Binding a PilT domain protein with a helical minibinder

How does a pair of helices hold on to a surface that is part oily, part charged and largely made of loops? That is the problem posed by our site on a PilT domain protein from Halobacteria. Prolines, leucines and a phenylalanine lie among charged side chains and backbone groups, and any polar group that a binder covers needs a partner to replace the water it loses.

Here is the target: MSRPLPLFVDTGGLYAAFDEDDVNHDTANAVFDGMEEGEYGPVFTSRYVLSEFATLMLYQIGHTAAIEALSTVRQSKTFNILPVGKQTFNAACDEFERFDDQQISFVDQTSAVLAREHEIEHLFAFDSDFRTMGFERVPVDREA

And here is our starting binder, 71 residues long: MTPYDRIQNQLIADYMARMRPLDARLERAGGGEKERILRAATRESDRLFRLLVAAREREKRERAARRRRGQ

Predicted structure:
Amino acid sequence: MSRPLPLFVDTGGLYAAFDEDDVNHDTANAVFDGMEEGEYGPVFTSRYVLSEFATLMLYQIGHTAAIEALSTVRQSKTFNILPVGKQTFNAACDEFERFDDQQISFVDQTSAVLAREHEIEHLFAFDSDFRTMGFERVPVDREA
Amino acid sequence: MTPYDRIQNQLIADYMARMRPLDARLERAGGGEKERILRAATRESDRLFRLLVAAREREKRERAARRRRGQ
């Protein structure tokens, strides 16, 4: 038995929770419920993740849905929204250049760098790239 | 980096430092000692939550005050 651990929330996790038609919607809602029930430690995301999330919501669902979803995350006491400072950005650029044989997005690189900087090992994400970058994905990797 | 961002980073780093010895003990513990350690870990998580909320609410108030002064 282990204690609840800090969780970093990726765009894919957020998007699945807010798109009722997403194949991962029910899984994402269960993670959100866990956040509210104290199943995880402190919960983080980033300004770059929110930027990507808002854009994705806008184009996939619509402007009203994007406004509501962004407001929900920004007003939540559960989500701690981290800045992407100059050192984090530069490190993400270096990682983006290093992974030249994979299609890992720049935002995902900033998420990986931020999580490492804050010693966060668990990410709420569905994308296997985060496992490749050395993280444990919640809940996908835990259900083995 | 804003003063709020620095406070946020400091609070997270302090939390991680406080959790390291608890995690080490937890790996070895059983029975009642394990339960005591888990309760201590929960208290540390709750402390971080309260401190982060307070810091965020203060930053919101300071931002609103600057806006009223035409900043």

The binder's first helix runs from target R47, past F44 and H118, to R3 in the target's N-terminal loop. Its second helix returns from that loop, past target P42, to K77 and N80. We compare each trial with the incumbent, the best design so far, and carry substitutions forward only when they improve on it. All structures and binding effects here are computed, and confirming them would take experiments.

Trial 1. We begin with Y15L+D23Y, and predicted binding is greatly reduced. On the binder's first helix, Y15 hydrogen-bonds to target R3 and rests against P42, while D23 forms a salt bridge with the same arginine. The variant cannot be placed reliably on the target. Removing these polar partners of R3 is a plausible cause, though we cannot separate the substitutions.

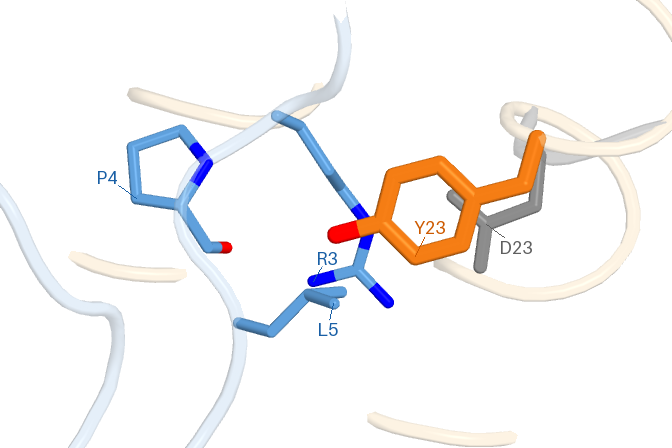
D23Y is laid onto the earlier pose, with the old side chain in gray, the new one in orange and target R3, P4 and L5 in blue. These views use one predicted model apiece and draw its polar contacts as dashes; the text follows the consensus of the predictions, so the two can differ.

Trial 2. With A41M, predicted affinity rises sharply. The alanine, on the second helix, touches target R3, whereas methionine reaches P4 and L5. Its long, flexible, nonpolar side chain probably fits this loop more fully. Nearby contacts shift too: binder S45 gains a hydrogen bond to the backbone of target P4, and binder Y15 gives up its bond to R3 and meets P6. This design becomes the incumbent.

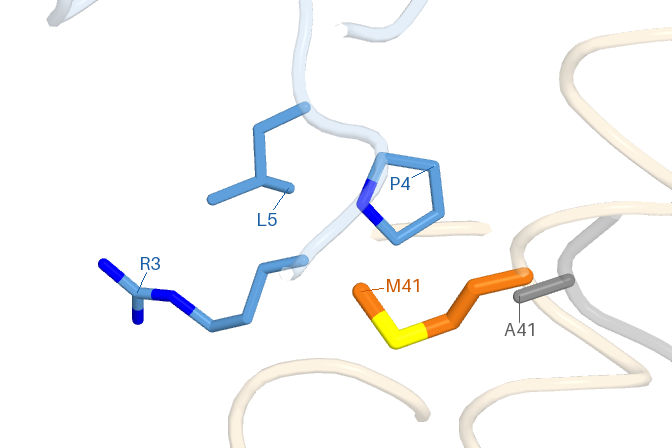
A41M is shown with target R3, P4 and L5.

Trial 3. Next comes D5I+R56T, for which predicted affinity falls steeply. Binder D5, early in the first helix, pairs with target R47, and binder R56, on the second, hydrogen-bonds to N80 and the backbone of K77. Isoleucine has no charge and threonine has little reach, so either could explain why no dependable complex emerges.

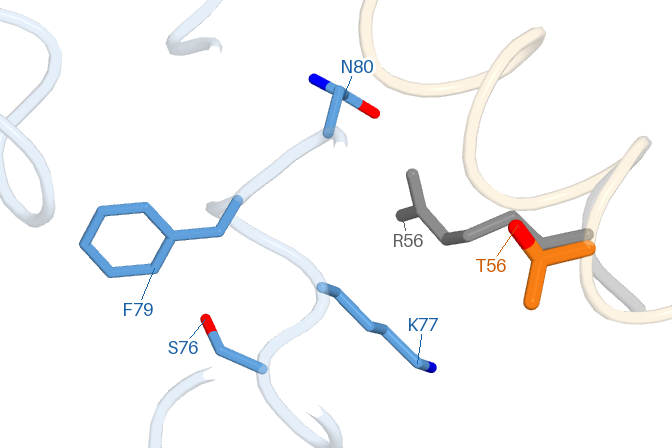
R56T is overlaid on the earlier pose beside target S76, K77, F79 and N80.

Trial 4. Y15F+V53D leaves predicted binding essentially unchanged. Phenylalanine keeps the ring against target P6 and P42 but loses the hydrogen bond that the incumbent's tyrosine makes to the P4 backbone. On the second helix, aspartate turns a nonpolar contact with target K77 into a salt bridge. The hydroxyl may be dispensable, or a loss and a gain may cancel. We keep neither substitution.

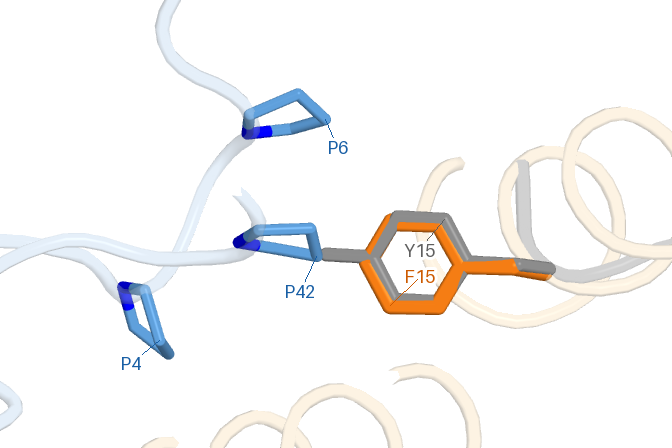
Y15F appears among target P4, P6 and P42.

Trial 5. For Y15Q+R20G, predicted binding is strongly reduced. Glutamine removes the aromatic ring from the target's prolines. Glycine removes binder R20's salt bridge with target E119, and it also tends to loosen a helix. The variant has no trustworthy bound arrangement, and any of these effects could contribute.

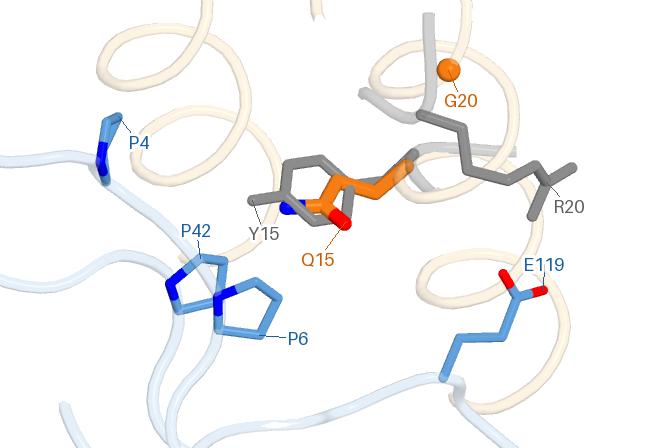
Y15Q+R20G is laid onto the earlier pose with target P4, P6, P42 and E119.

Trial 6. I12M+R20Y brings a large fall in predicted affinity. In the incumbent, I12 on the first helix sits against target F44 and H118. Methionine is still nonpolar, though more flexible, while tyrosine at binder position 20 cannot supply a positive charge for target E119. The placement of the variant is uncertain, so the missing charge is only a suspect.

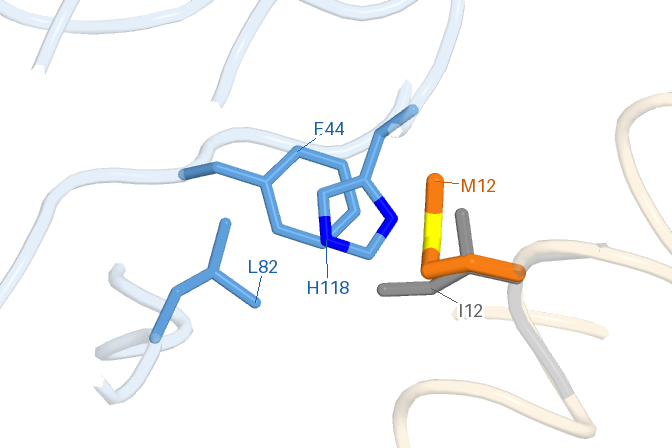
I12M is superimposed on the earlier pose near target F44, L82 and H118.

Trial 7. Now take M16T+E35I, where predicted binding is much reduced. Binder M16 lies against target E119, while binder E35, on the second helix, only grazes the target's M1. Threonine is shorter than methionine and less comfortable in a helix, which might matter. Without a reliable model of this complex, however, we cannot assign the loss.

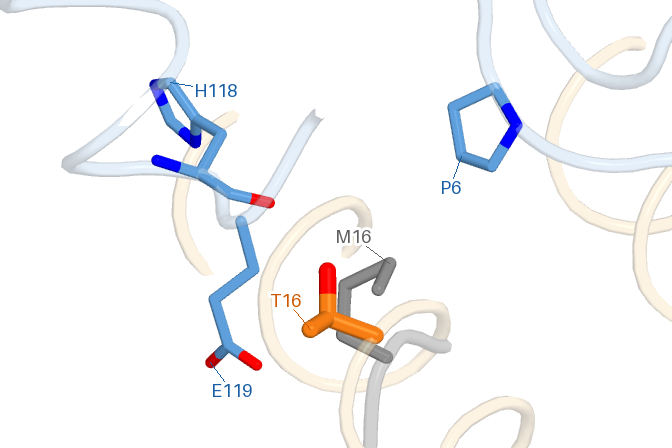
M16T is placed on the earlier pose with target P6, H118 and E119.

Trial 8. On its own, Q8K makes predicted affinity fall a long way. The glutamine, on the first helix, lies against L82 in a target strand, and the lysine variant finds no convincing position. Perhaps a positive charge is costly beside this nonpolar side chain, where a neutral amide is acceptable.

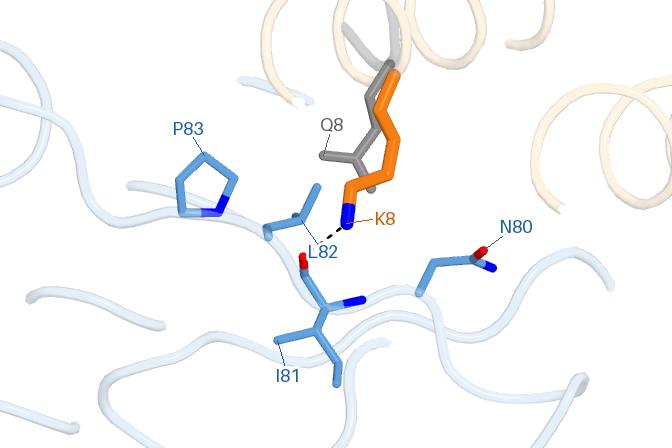
Q8K is shown beside target N80, I81, L82 and P83.

Trial 9. With S45A+R56E, predicted binding is severely reduced. Both original residues hydrogen-bond from the second helix to the target's backbone, S45 at P4 and R56 at K77. Alanine lacks the hydroxyl, and glutamate replaces a positive hydrogen-bond donor with a negative acceptor, a poor partner for carbonyl oxygens. Either change could account for the lack of a well-defined complex.

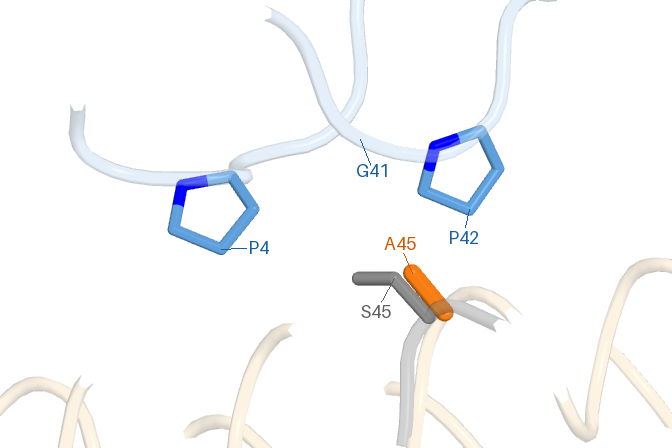
S45A appears with target P4, G41 and P42.

Trial 10. Predicted affinity for R20F+R56H falls far below the incumbent's. Phenylalanine cannot form the salt bridge to target E119, and histidine may be too short to reach target K77 and N80 as arginine does. The bound geometry is unresolved. Both binder arginines look important by now, although neither has been changed alone.

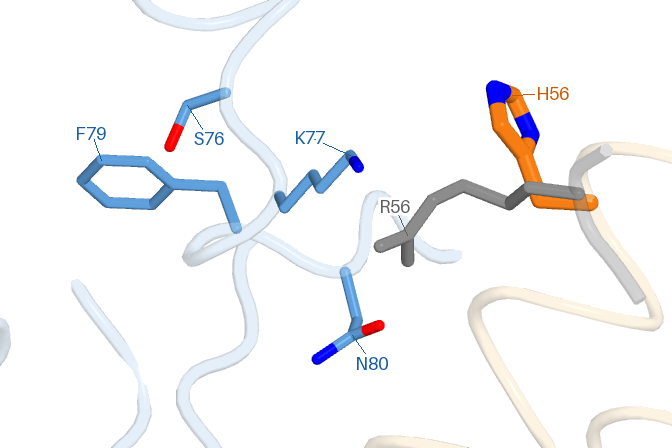
R56H is drawn with target S76, K77, F79 and N80.

Trial 11. The single substitution D5A greatly reduces predicted binding. Alanine still touches target P83, but the salt bridge to R47 disappears, and farther away binder M41 loses contact with target L5. Because only one residue changes, we have good grounds to infer that the binder benefits from a negative charge facing R47.

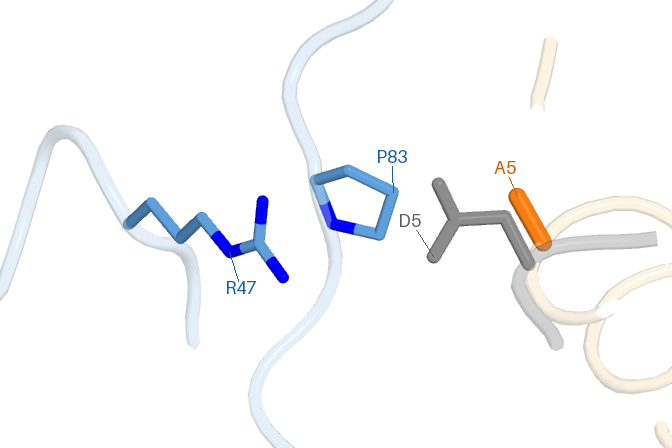
D5A is shown with target R47 and P83.

Trial 12. With T42R+L48V, predicted binding is improved. Threonine on the second helix hardly reaches target P4, whereas arginine lies against it and hydrogen-bonds to the backbone of target S2 and G38. The smaller valine preserves leucine's contact with target P42. The new backbone bonds are the likelier explanation, but the substitutions are tested together, and both enter the incumbent.

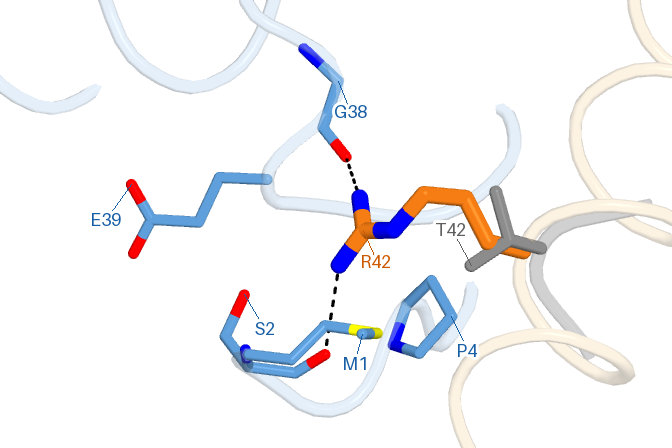
T42R appears with target M1, S2, P4, G38 and E39.

Trial 13. After R39I, predicted affinity is about the same. Neither arginine nor isoleucine makes a persistent contact with the target from this position on the second helix, which probably explains why so large a chemical change matters so little. The incumbent keeps its arginine.

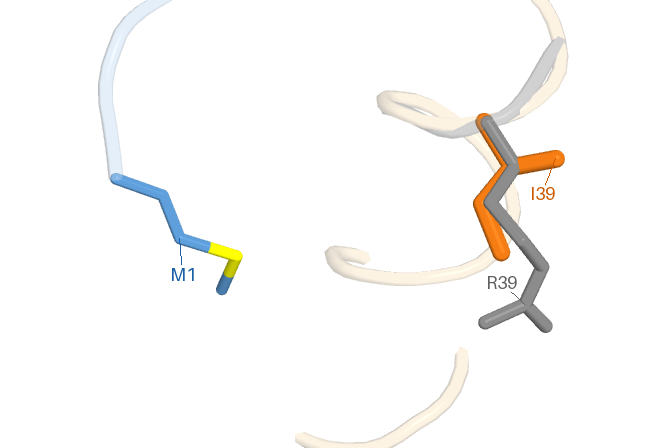
R39I is drawn with the target's M1.

Trial 14. D23L+E27Q reduces predicted binding. Leucine on the first helix finds target L5 but gives up aspartate's salt bridge with R3. Binder E27 only brushes that arginine, and glutamine makes no lasting contact. Together the substitutions remove negative charge near a positive target residue, and the new nonpolar contact apparently does not repay the loss.

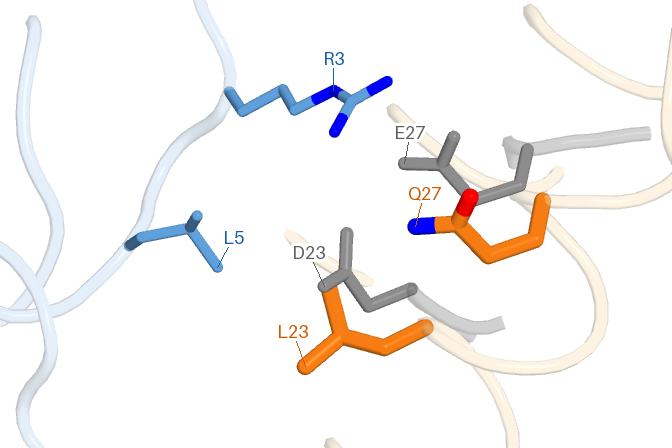
D23L+E27Q is shown beside target R3 and L5.

Trial 15. Under I12Y, predicted binding is effectively unchanged. Tyrosine retains isoleucine's contacts with target F44 and H118, extends to P6 and P42, and hydrogen-bonds to the H118 backbone. Meanwhile, binder D5, Q8 and R42 lose their packing against target P83, L82 and P4, respectively. The local gains may be paid for elsewhere, so it is worth reading the whole interface. Isoleucine stays.

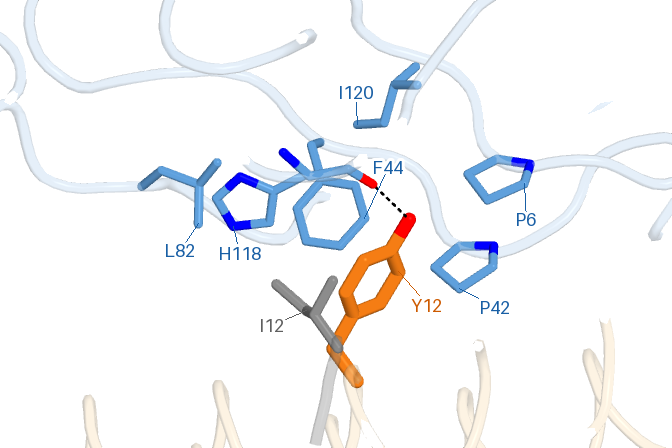
I12Y appears among target P6, P42, F44, L82, H118 and I120.

Trial 16. For M1L+F49Q, predicted affinity rises. The binder's N-terminal methionine has no stable contact, but leucine settles against target P83. On the second helix, phenylalanine simply leans on target K77, whereas glutamine hydrogen-bonds to that residue's backbone and to N80. Binder R56 also gains a bond to the backbone of target F79. Either substitution may help, and both are carried forward.

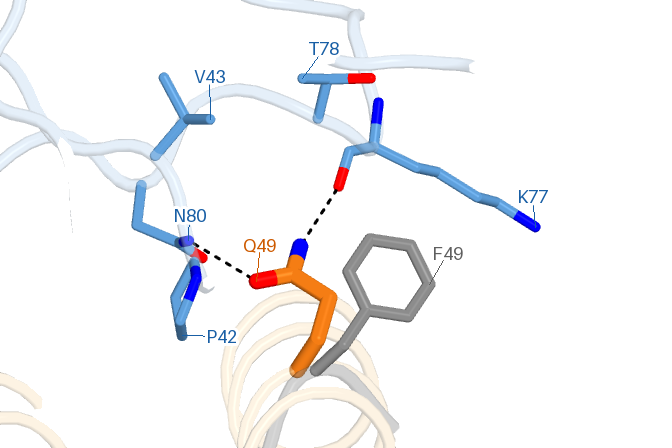
F49Q is shown with target P42, V43, K77, T78 and N80.

Trial 17. D5E leaves predicted affinity roughly level. Glutamate preserves both the salt bridge with target R47 and the contact with P83, although binder Q8 slips off target L82. Set beside the alanine result, this suggests that charge matters more here than exact length. The incumbent retains aspartate.

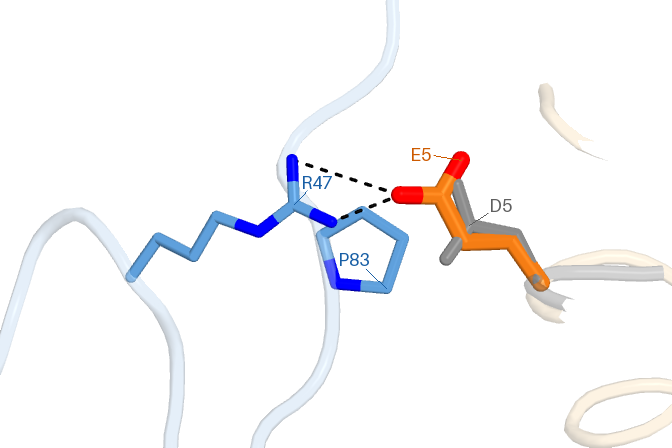
D5E is drawn beside target R47 and P83.

Trial 18. With L52Q, predicted binding is sharply reduced. Leucine on the second helix covers target F44 and N80. Glutamine hydrogen-bonds to N80 but no longer touches F44, and binder Q8 and S45 lose their bonds to the target backbone at I81 and P4. A new hydrogen bond seems a poor exchange for nonpolar contact with the aromatic ring.

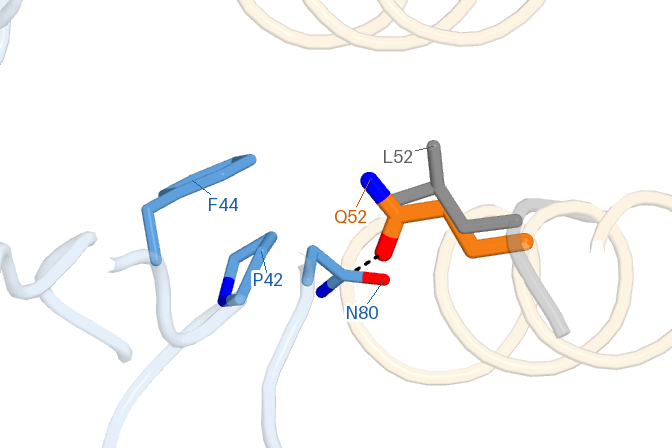
L52Q appears with target P42, F44 and N80.

Trial 19. Predicted affinity with L52S+V53W falls heavily. Serine, like glutamine, bonds to target N80 and loses F44, and the same backbone bonds from binder Q8 and S45 disappear. Tryptophan spreads across target Q75, S76 and K77, where valine touches only K77. The parallel with L52Q points toward position 52, though the tryptophan could contribute as well.

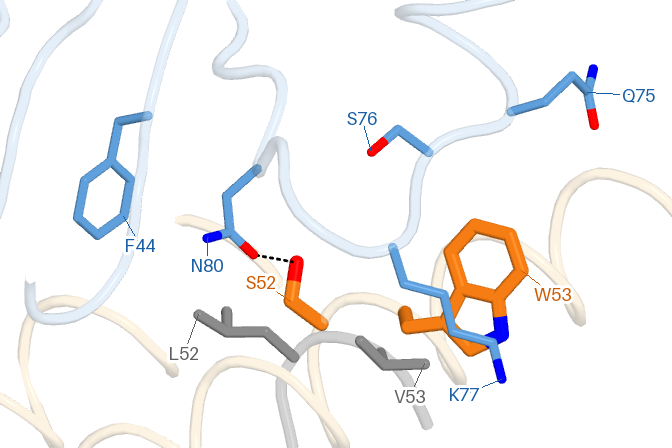
L52S+V53W is shown with target F44, Q75, S76, K77 and N80.

The best design overall is the incumbent from trial 16, carrying M1L+A41M+T42R+L48V+F49Q. Its predicted binding is greatly improved over the start, and its interface is modelled with confidence.

Its sequence is: LTPYDRIQNQLIADYMARMRPLDARLERAGGGEKERILRAMRRESDRVQRLLVAAREREKRERAARRRRGQ

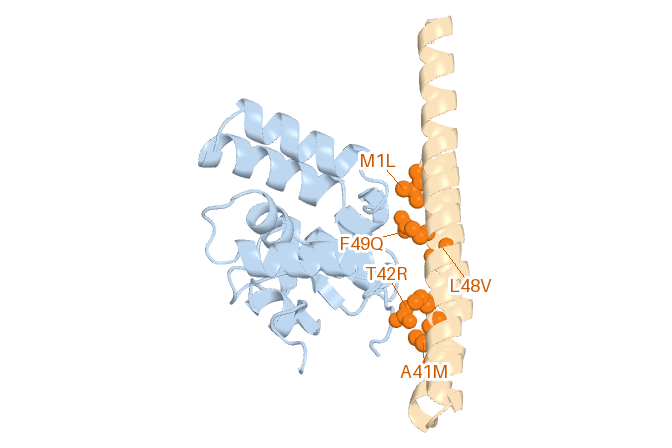
The whole final complex has the target in pale blue and the binder in pale orange, with side chains that differ from the start as orange spheres.

So what does this target want from a binder? The clearest lessons come from single substitutions. The predictions favor a long nonpolar side chain such as methionine at binder position 41, against the target's N-terminal loop, and leucine at 52, against target F44. They favor an acid of either length at binder position 5, facing target R47, and glutamine over lysine at 8, beside target L82.

The paired substitutions support a more tentative picture. On the binder's first helix, the predictions favor an aromatic ring at 15 for the target's prolines, methionine at 16 and arginine at 20 for target E119, and aspartate at 23 for target R3. On the second, they favor side chains that can donate hydrogen bonds to the target's loop backbones, namely R42, S45, Q49 and R56. Binder L1 and V48 supply nonpolar contacts with target prolines. There is some freedom at binder position 39, and position 12 accepts tyrosine as well as isoleucine.

The changes to avoid are those that strip a charged target residue of its partner, put lysine at binder position 8, or make position 52 polar. For predicted binding, an added contact is worth having only if it does not cost the salt bridges and nonpolar packing already in place.